# Shaping a nanobody against a putative pre-16S rRNA nuclease

The target was a bacterial putative pre-16S rRNA nuclease, possibly one domain of the full protein. The site in question centred on its strand residues Val91, Ala92 and Phe93 and the preceding loop, Gly88 to Pro90. Around them lay a helical stretch from Arg77 to Glu85 and the acidic pair Glu55 and Glu56.

Target sequence: MARLLGVDFGERRVGLALSDPTGTIARPLPTLKRRRGKRPPVAPVARLAEEHDVEEIVVGLPLTLEGEDSDWTREVRDFGEKLAERTGRPVAFQDERMTSVRAERAVRSLGLPKQKREEKERIDAAAAVLILQAYLDSRAT

Starting nanobody: QLQLVESGGGLVQAGGSMRLSCAASRNVRIYRIGWHRQAPGKQRELVAKIYLRRIDYADSVKGRFTISRDNTKNTVYLQMNSLKVEDTAVYYCAAYSTASQKEYWGQGTQVTVSS

Backbone model:
Amino acid sequence: MARLLGVDFGERRVGLALSDPTGTIARPLPTLKRRRGKRPPVAPVARLAEEHDVEEIVVGLPLTLEGEDSDWTREVRDFGEKLAERTGRPVAFQDERMTSVRAERAVRSLGLPKQKREEKERIDAAAAVLILQAYLDSRAT
Amino acid sequence: QLQLVESGGGLVQAGGSMRLSCAASRNVRIYRIGWHRQAPGKQRELVAKIYLRRIDYADSVKGRFTISRDNTKNTVYLQMNSLKVEDTAVYYCAAYSTASQKEYWGQGTQVTVSS
Repeated sequence: MARLLGVDFGERRVGLALSDPTGTIARPLPTLKRRRGKRPPVAPVARLAEEHDVEEIVVGLPLTLEGEDSDWTREVRDFGEKLAERTGRPVAFQDERMTSVRAERAVRSLGLPKQKREEKERIDAAAAVLILQAYLDSRAT
Repeated sequence: QLQLVESGGGLVQAGGSMRLSCAASRNVRIYRIGWHRQAPGKQRELVAKIYLRRIDYADSVKGRFTISRDNTKNTVYLQMNSLKVEDTAVYYCAAYSTASQKEYWGQGTQVTVSS
């Protein structure tokens, strides 16, 4: 039995999700905030992976609609590589071209009051869950 | 860069056993690692692969071959039992990094099964 950690690596925030011990269902974890222009938060994410004894880390990969790398995509890949080296755990990328849209729709469909900061945090958490859940579902095949 | 070095190949009689080793220069735990083989005049084919707790075998070797991983020695093994002449091939260790999306290949080791 082993947990997986899902990561939505954003410019301002890092969305996080954790699977159950059987690696079947993803749930949200608190979002990490980033400081503008500072180093990617490899250490905080690595500490979460160690704390929960995860066996694999799943990072959302923001490809262009054509399925190609942008400058941001390359930065996300670099983050994942550093995370693998830091934790000694495998890092996989999950195509997230539609998960951010699905996460936003899911949060807005709840009919909650418009509070910009809380809405963005909920959207980021939902995105990380969708990334991780898609990965969990895909490996069952 | 990841370097893979196979060892353990050689000549063996049909019905015999042999163990191949693949020594990796970096932490094997972070890669999808497997064995492929290429018989003379044939295309290279997957034999076995291991990733975390998932193990997959080619149908032709199920029940006869066992893949295993030793994370402390950074080594992957292929135990081959009940060997057949058709198992004769060059066996390659290959690894795929999901983080970098790169493939790495060893130099290969010859396995020859005589009747």

All structures and outcomes here came from computation, with nothing measured at the bench. Each design was made from the best one so far, the incumbent, and compared with it.

## CDR1 and CDR3

The first design made R26E in the binder's CDR1, where Arg26 had no assignable contacts because the starting nanobody could not be placed reliably on the target. In predicted binding, the advantage went to the incumbent. The variant could not be placed either, so no contacts explained the cost of reversing this charge.

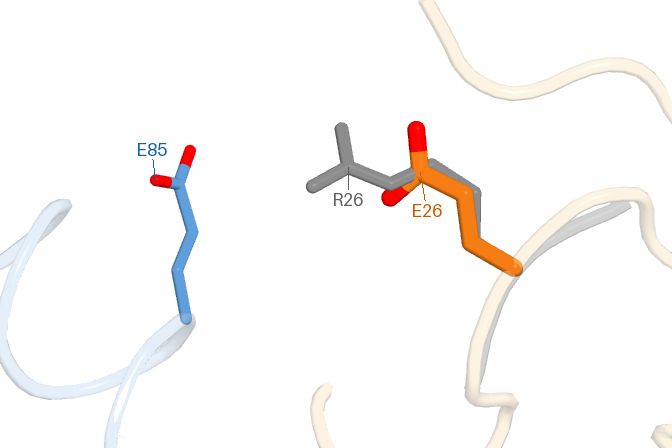
R26E near target Glu85, with the old side chain in gray, the new one in orange and target residues in blue. In every panel, a dashed line is a polar contact in that particular model; the text counts only contacts that most of the models share.

T98D changed Thr98 in CDR3, whose contacts were likewise unknown. The variant's predicted affinity came out ahead, and it became the incumbent. The binder now had a defined position, with Asp98 lying against target Ala92 and Phe93 and hydrogen bonding to the Phe93 backbone. A short carboxylate can accept a bond from an exposed backbone NH, which may have helped locate the loop.

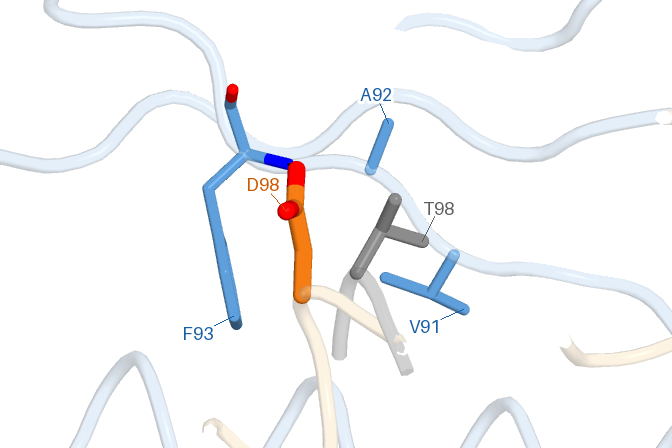
T98D beside target Val91, Ala92 and Phe93.

D98N replaced that aspartate, which rested on the target strand, with its amide. The modelled outcome for target engagement was a loss, and the binding mode became uncertain. Since asparagine is nearly the same shape, the charge or hydrogen bonding pattern of aspartate probably mattered.

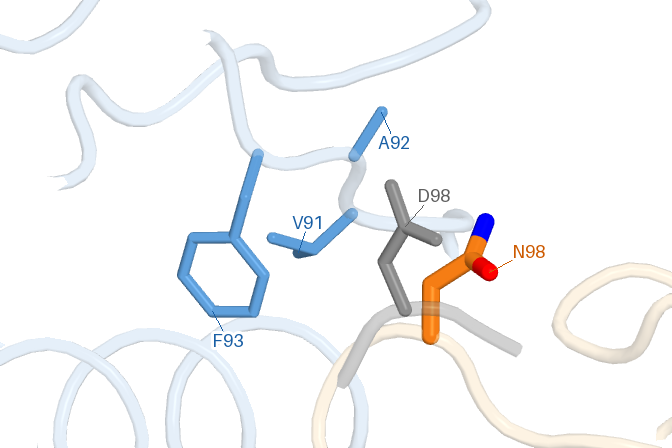
D98N with target Val91, Ala92 and Phe93.

## CDR2 and CDR3 along the target's strands

In CDR2, L52V shortened a leucine that touched target Glu55, Glu56 and Pro90. Predicted affinity increased, and the substitution was kept. Val52 held the same partners, while binder Arg53 gained packing against Glu55 and binder Arg54 was no longer close to the like-charged target Arg139. Asp98 gave up its Ala92 contact and its bond to the Phe93 backbone. The smaller side chain may have let CDR2 sit more comfortably.

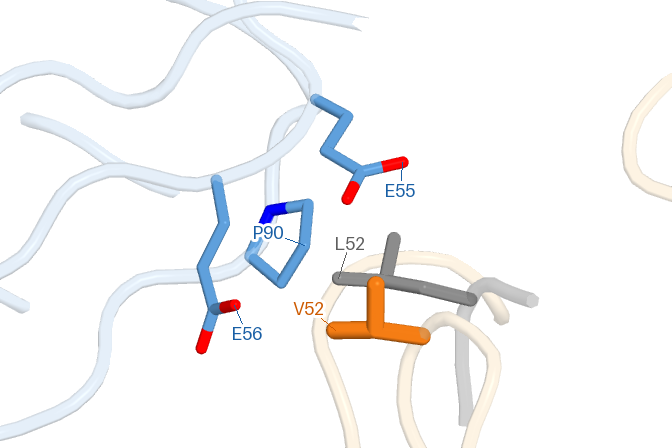
L52V among target Glu55, Glu56 and Pro90.

D98T restored the original threonine where Asp98 now touched target Phe93 and bonded through its own backbone to target Arg77. The computed binding comparison favored the incumbent. Thr98 instead hydrogen bonded to the backbone of target Val91, and binder Arg54 came against target Arg139. The new bond apparently did not make up for what aspartate had supplied.

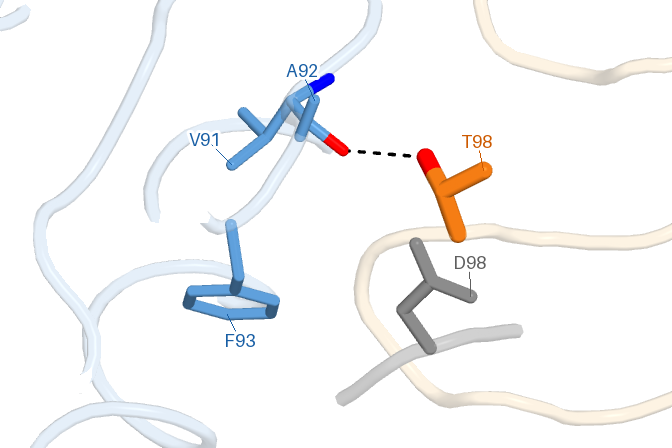
D98T alongside target Val91, Ala92 and Phe93.

V52L/Q101E altered both Val52, seated against target Glu55, Glu56 and Pro90, and CDR3's Gln101, which only grazed target Asp69 and Arg77. The variant's predicted affinity came out far behind, with no dependable placement. Leucine had already been the weaker choice at position 52, but this design could not divide the blame between the substitutions.

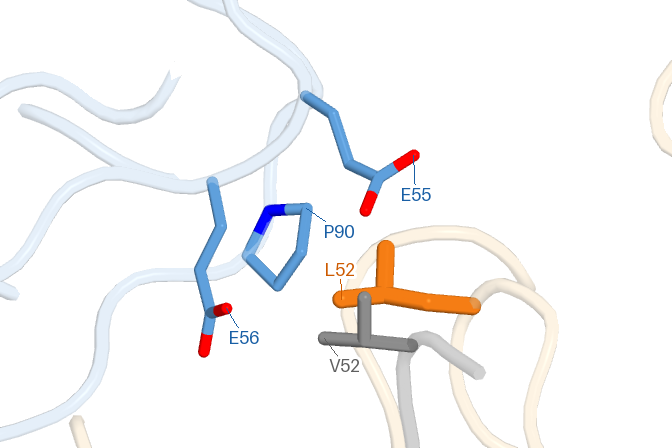
The V52L substitution with target Glu55, Glu56 and Pro90.

## The target's helix and adjoining loop

A99F enlarged a CDR3 alanine that contacted target Arg77, Glu81 and Phe93. The predicted result for engagement was an improvement, making this the incumbent. Phe99 reached Gly80, Glu81 and Ala84 on the target helix and Val91 and Phe93 on the strand. Glycine and alanine leave room on a helix face, and the ring plausibly filled that space while covering the strand's nonpolar side chains.

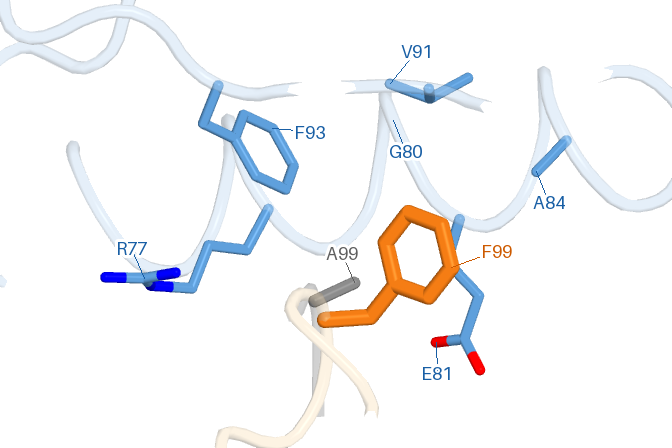
A99F among target Arg77, Gly80, Glu81, Ala84, Val91 and Phe93.

I30P put proline in CDR1, where Ile30 lay against target Ala84, Gly88, Arg89 and Pro90. Modelled affinity decreased sharply, and no reliable complex emerged. Proline has less nonpolar reach and constrains the backbone, either of which could have disturbed the fit.

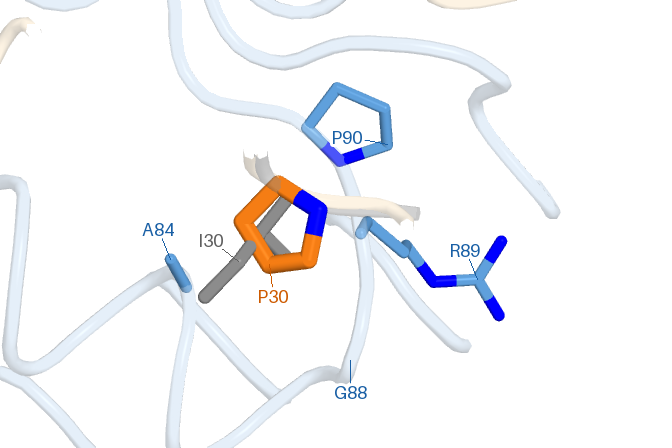
I30P near target Ala84, Gly88, Arg89 and Pro90.

F99N exchanged the binder ring spanning the target's helix and strand for a small amide. In predicted binding, the incumbent had a large advantage. The variant had no clear placement, consistent with a polar group being a poor match for this largely nonpolar patch.

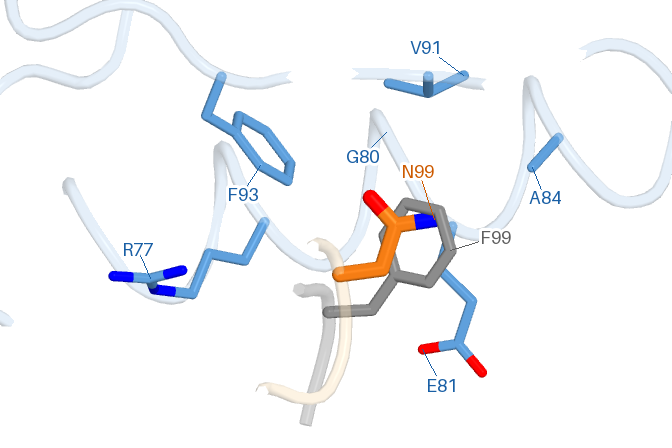
F99N with target Arg77, Gly80, Glu81, Ala84, Val91 and Phe93.

Q101E was then made alone, at a binder glutamine that by now hydrogen bonded to target Asp69 and Arg77 and leaned on the latter. Its computed affinity came out behind the incumbent's. Glu101 formed a salt bridge with Arg77 but also brought negative charge close to Asp69. Elsewhere, binder Arg29 gained a bond to the target Gly88 backbone, binder Arg54 paired with target Glu56 while nearing Arg139, and binder Ile30 lost target Arg89 and Pro90. A neutral amide probably suited a spot between opposite charges better.

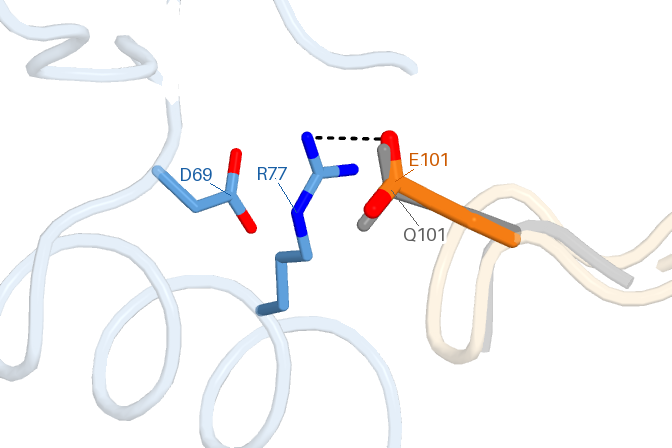
Q101E beside target Asp69 and Arg77.

D98Q/Q101W replaced two binder residues that bonded to target Arg77, with Asp98 also touching Phe93 and Gln101 also bonding to Asp69. The modelled outcome for engagement was a heavy loss, leaving no trustworthy contacts to inspect. Removing the charge, adding a bulky indole or both could have been responsible.

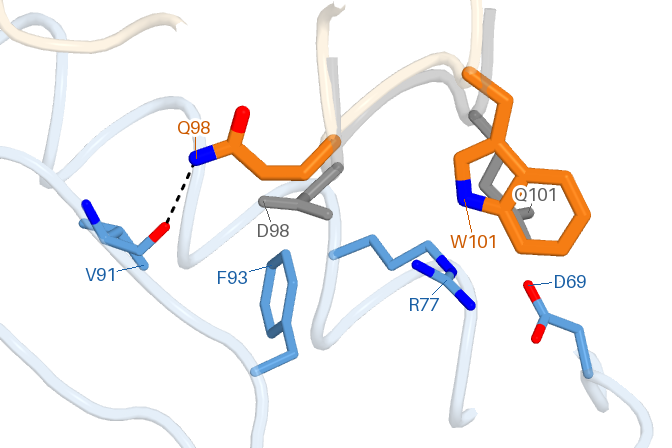
D98Q/Q101W with target Asp69, Arg77, Val91 and Phe93.

F99K put lysine in place of the ring that covered target Gly80, Glu81, Ala84, Val91 and Phe93. Predicted affinity fell steeply, and the binder's position became uncertain. Although Glu81 offered an opposite charge, burying an ammonium group among the other residues was probably too costly.

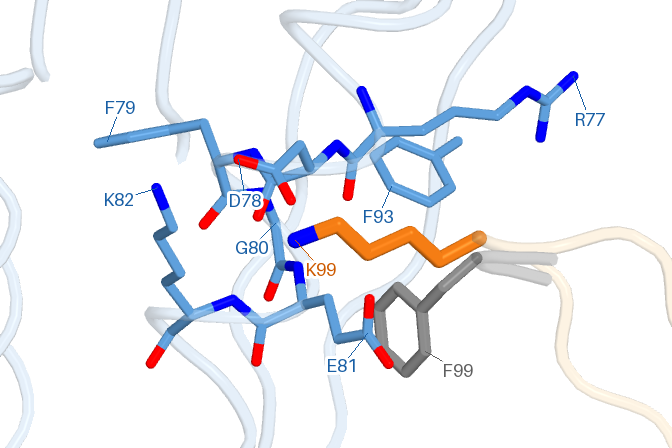
F99K laid onto the earlier design's pose, with target Arg77 through Lys82 and Phe93.

I30Y introduced an aromatic side chain where binder Ile30 met target Ala84 and the Gly88 to Pro90 loop. Computed binding strongly favored the incumbent, and the variant could not be placed with confidence. Together with the proline result, this suggested a need for a moderately sized aliphatic residue.

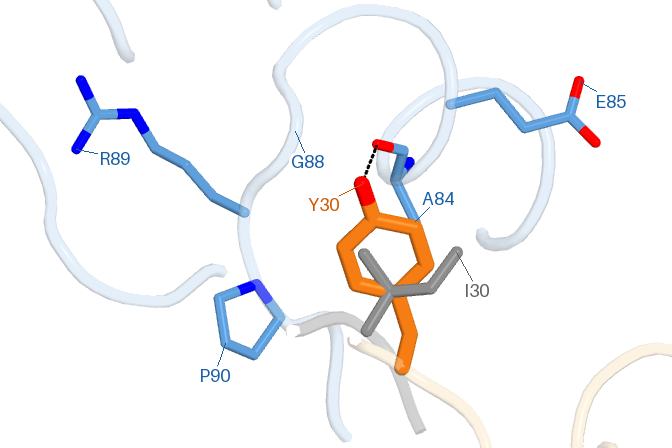
I30Y near target Ala84, Glu85, Gly88, Arg89 and Pro90.

## The central strand and its charged flanks

D98Y placed tyrosine where binder Asp98 contacted target Arg77 and Phe93. The variant's expected affinity came out far behind, without a settled binding mode. Neutral residues of several sizes had now trailed aspartate, pointing to its compact negative charge, although no salt bridge appeared to confirm that reading.

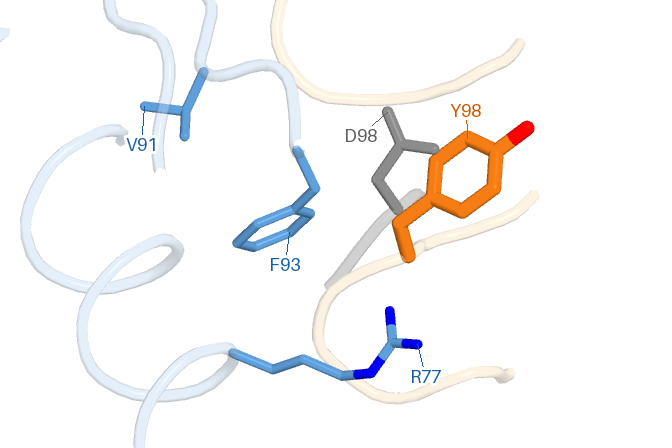
D98Y beside target Arg77, Val91 and Phe93.

V52K added positive charge where binder Val52 touched target Glu55, Glu56 and Pro90. The predicted effect on engagement was a large loss, and no convincing arrangement was found. With leucine also inferior to valine, limited space seemed to matter more here than the chance to pair with nearby acids.

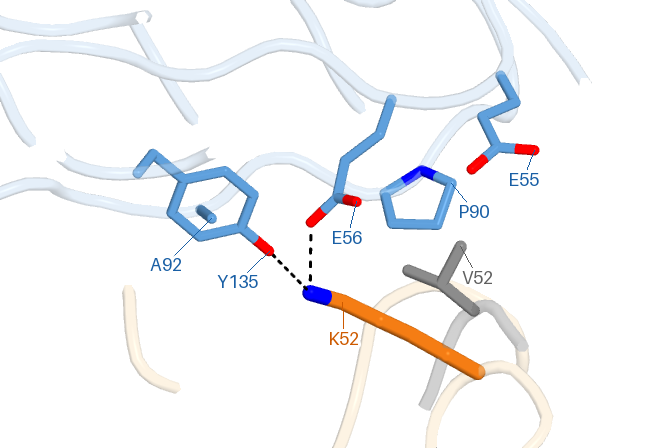
V52K among target Glu55, Glu56, Pro90, Ala92 and Tyr135.

F99V/Q101N shrank both Phe99, between the target's helix and strand, and Gln101, bonded to target Asp69 and Arg77. Predicted affinity was roughly maintained, and the incumbent stayed. Val99 kept the ring's partners except Ala84, while Asn101 made no lasting contact. Binder Tyr51 gained packing against target Glu56, and binder Ile30 lost Ala84. Asp98 traded its Arg77 bond for contact with Ala92 and a bond to the Phe93 backbone. These shifts may have offset one another, with valine preserving the nonpolar character that asparagine and lysine lacked.

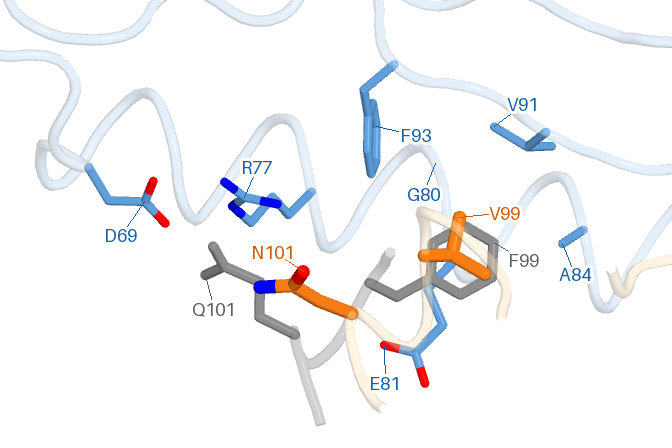
F99V/Q101N with target Asp69, Arg77, Gly80, Glu81, Ala84, Val91 and Phe93.

Y51W/E103L combined substitutions in CDR2 and CDR3. Tyr51 lay on target Pro90 and hydrogen bonded to Glu56 and the Val91 backbone, whereas Glu103 had no persistent target contact. In predicted binding, a large advantage went to the variant, which became the incumbent. Trp51 still bonded to Glu56 and packed against both Pro90 and Val91, without the backbone bond. Leu103 found no steady partner, and binder Ile30 lost target Arg89 and Pro90. The broader indole may have covered the strand better, but an indirect contribution from Leu103 could not be excluded, since neither substitution was tried alone.

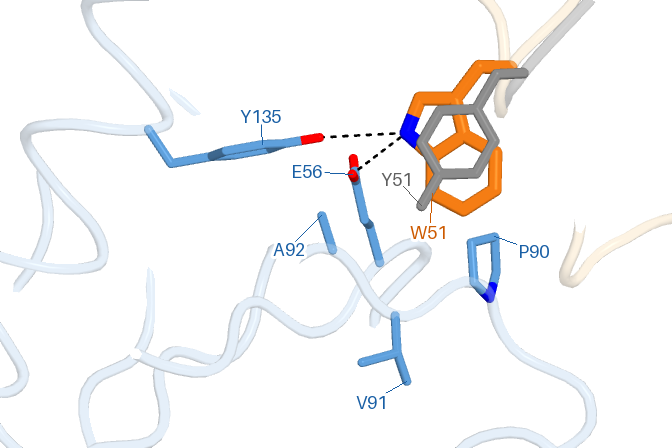
Y51W among target Glu56, Pro90, Val91, Ala92 and Tyr135.

## The whole interface

The best design carried Y51W/L52V/T98D/A99F/E103L and was predicted to bind far better than the start, with a confidently modelled interface.

Final sequence: QLQLVESGGGLVQAGGSMRLSCAASRNVRIYRIGWHRQAPGKQRELVAKIWVRRIDYADSVKGRFTISRDNTKNTVYLQMNSLKVEDTAVYYCAAYSDFSQKLYWGQGTQVTVSS

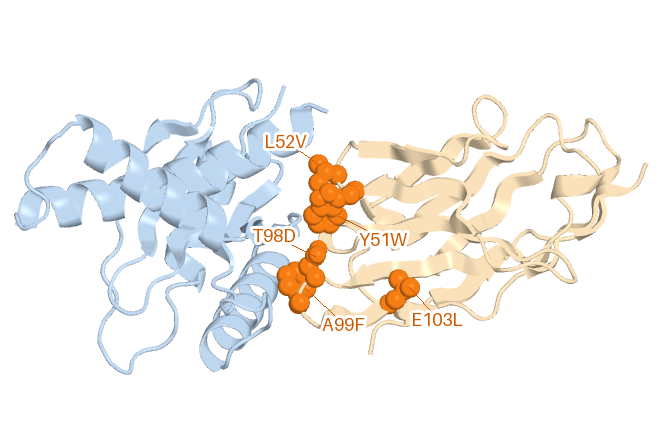
The final complex, with the target in pale blue, the binder in pale orange and side chains that differ from the start as orange spheres.

The predictions favored nonpolar coverage of the target from Pro90 to Phe93 and of the adjacent helix face. On the binder, that meant a hydrophobic residue at 99 (phenylalanine, or valine when paired with Asn101), a compact valine at 52 and isoleucine at 30. Tryptophan at 51 was favored in combination with leucine at 103.

Around that core, they favored aspartate at 98 and neutral glutamine at 101, between target Asp69 and Arg77. Binder Arg26, Arg53 and Arg54 formed salt bridges with target Glu85, Glu55 and Glu56, respectively, and binder Arg29 bonded to the Gly88 backbone, though only Arg26 among these was varied.

The choices to avoid, by the same predictions, were polar or charged residues at 99, longer side chains at 52, proline or tyrosine at 30, neutral replacements at 98 and glutamate at 26 or 101. A nearby opposite charge on the target was not sufficient reason to give up a well-fitting side chain.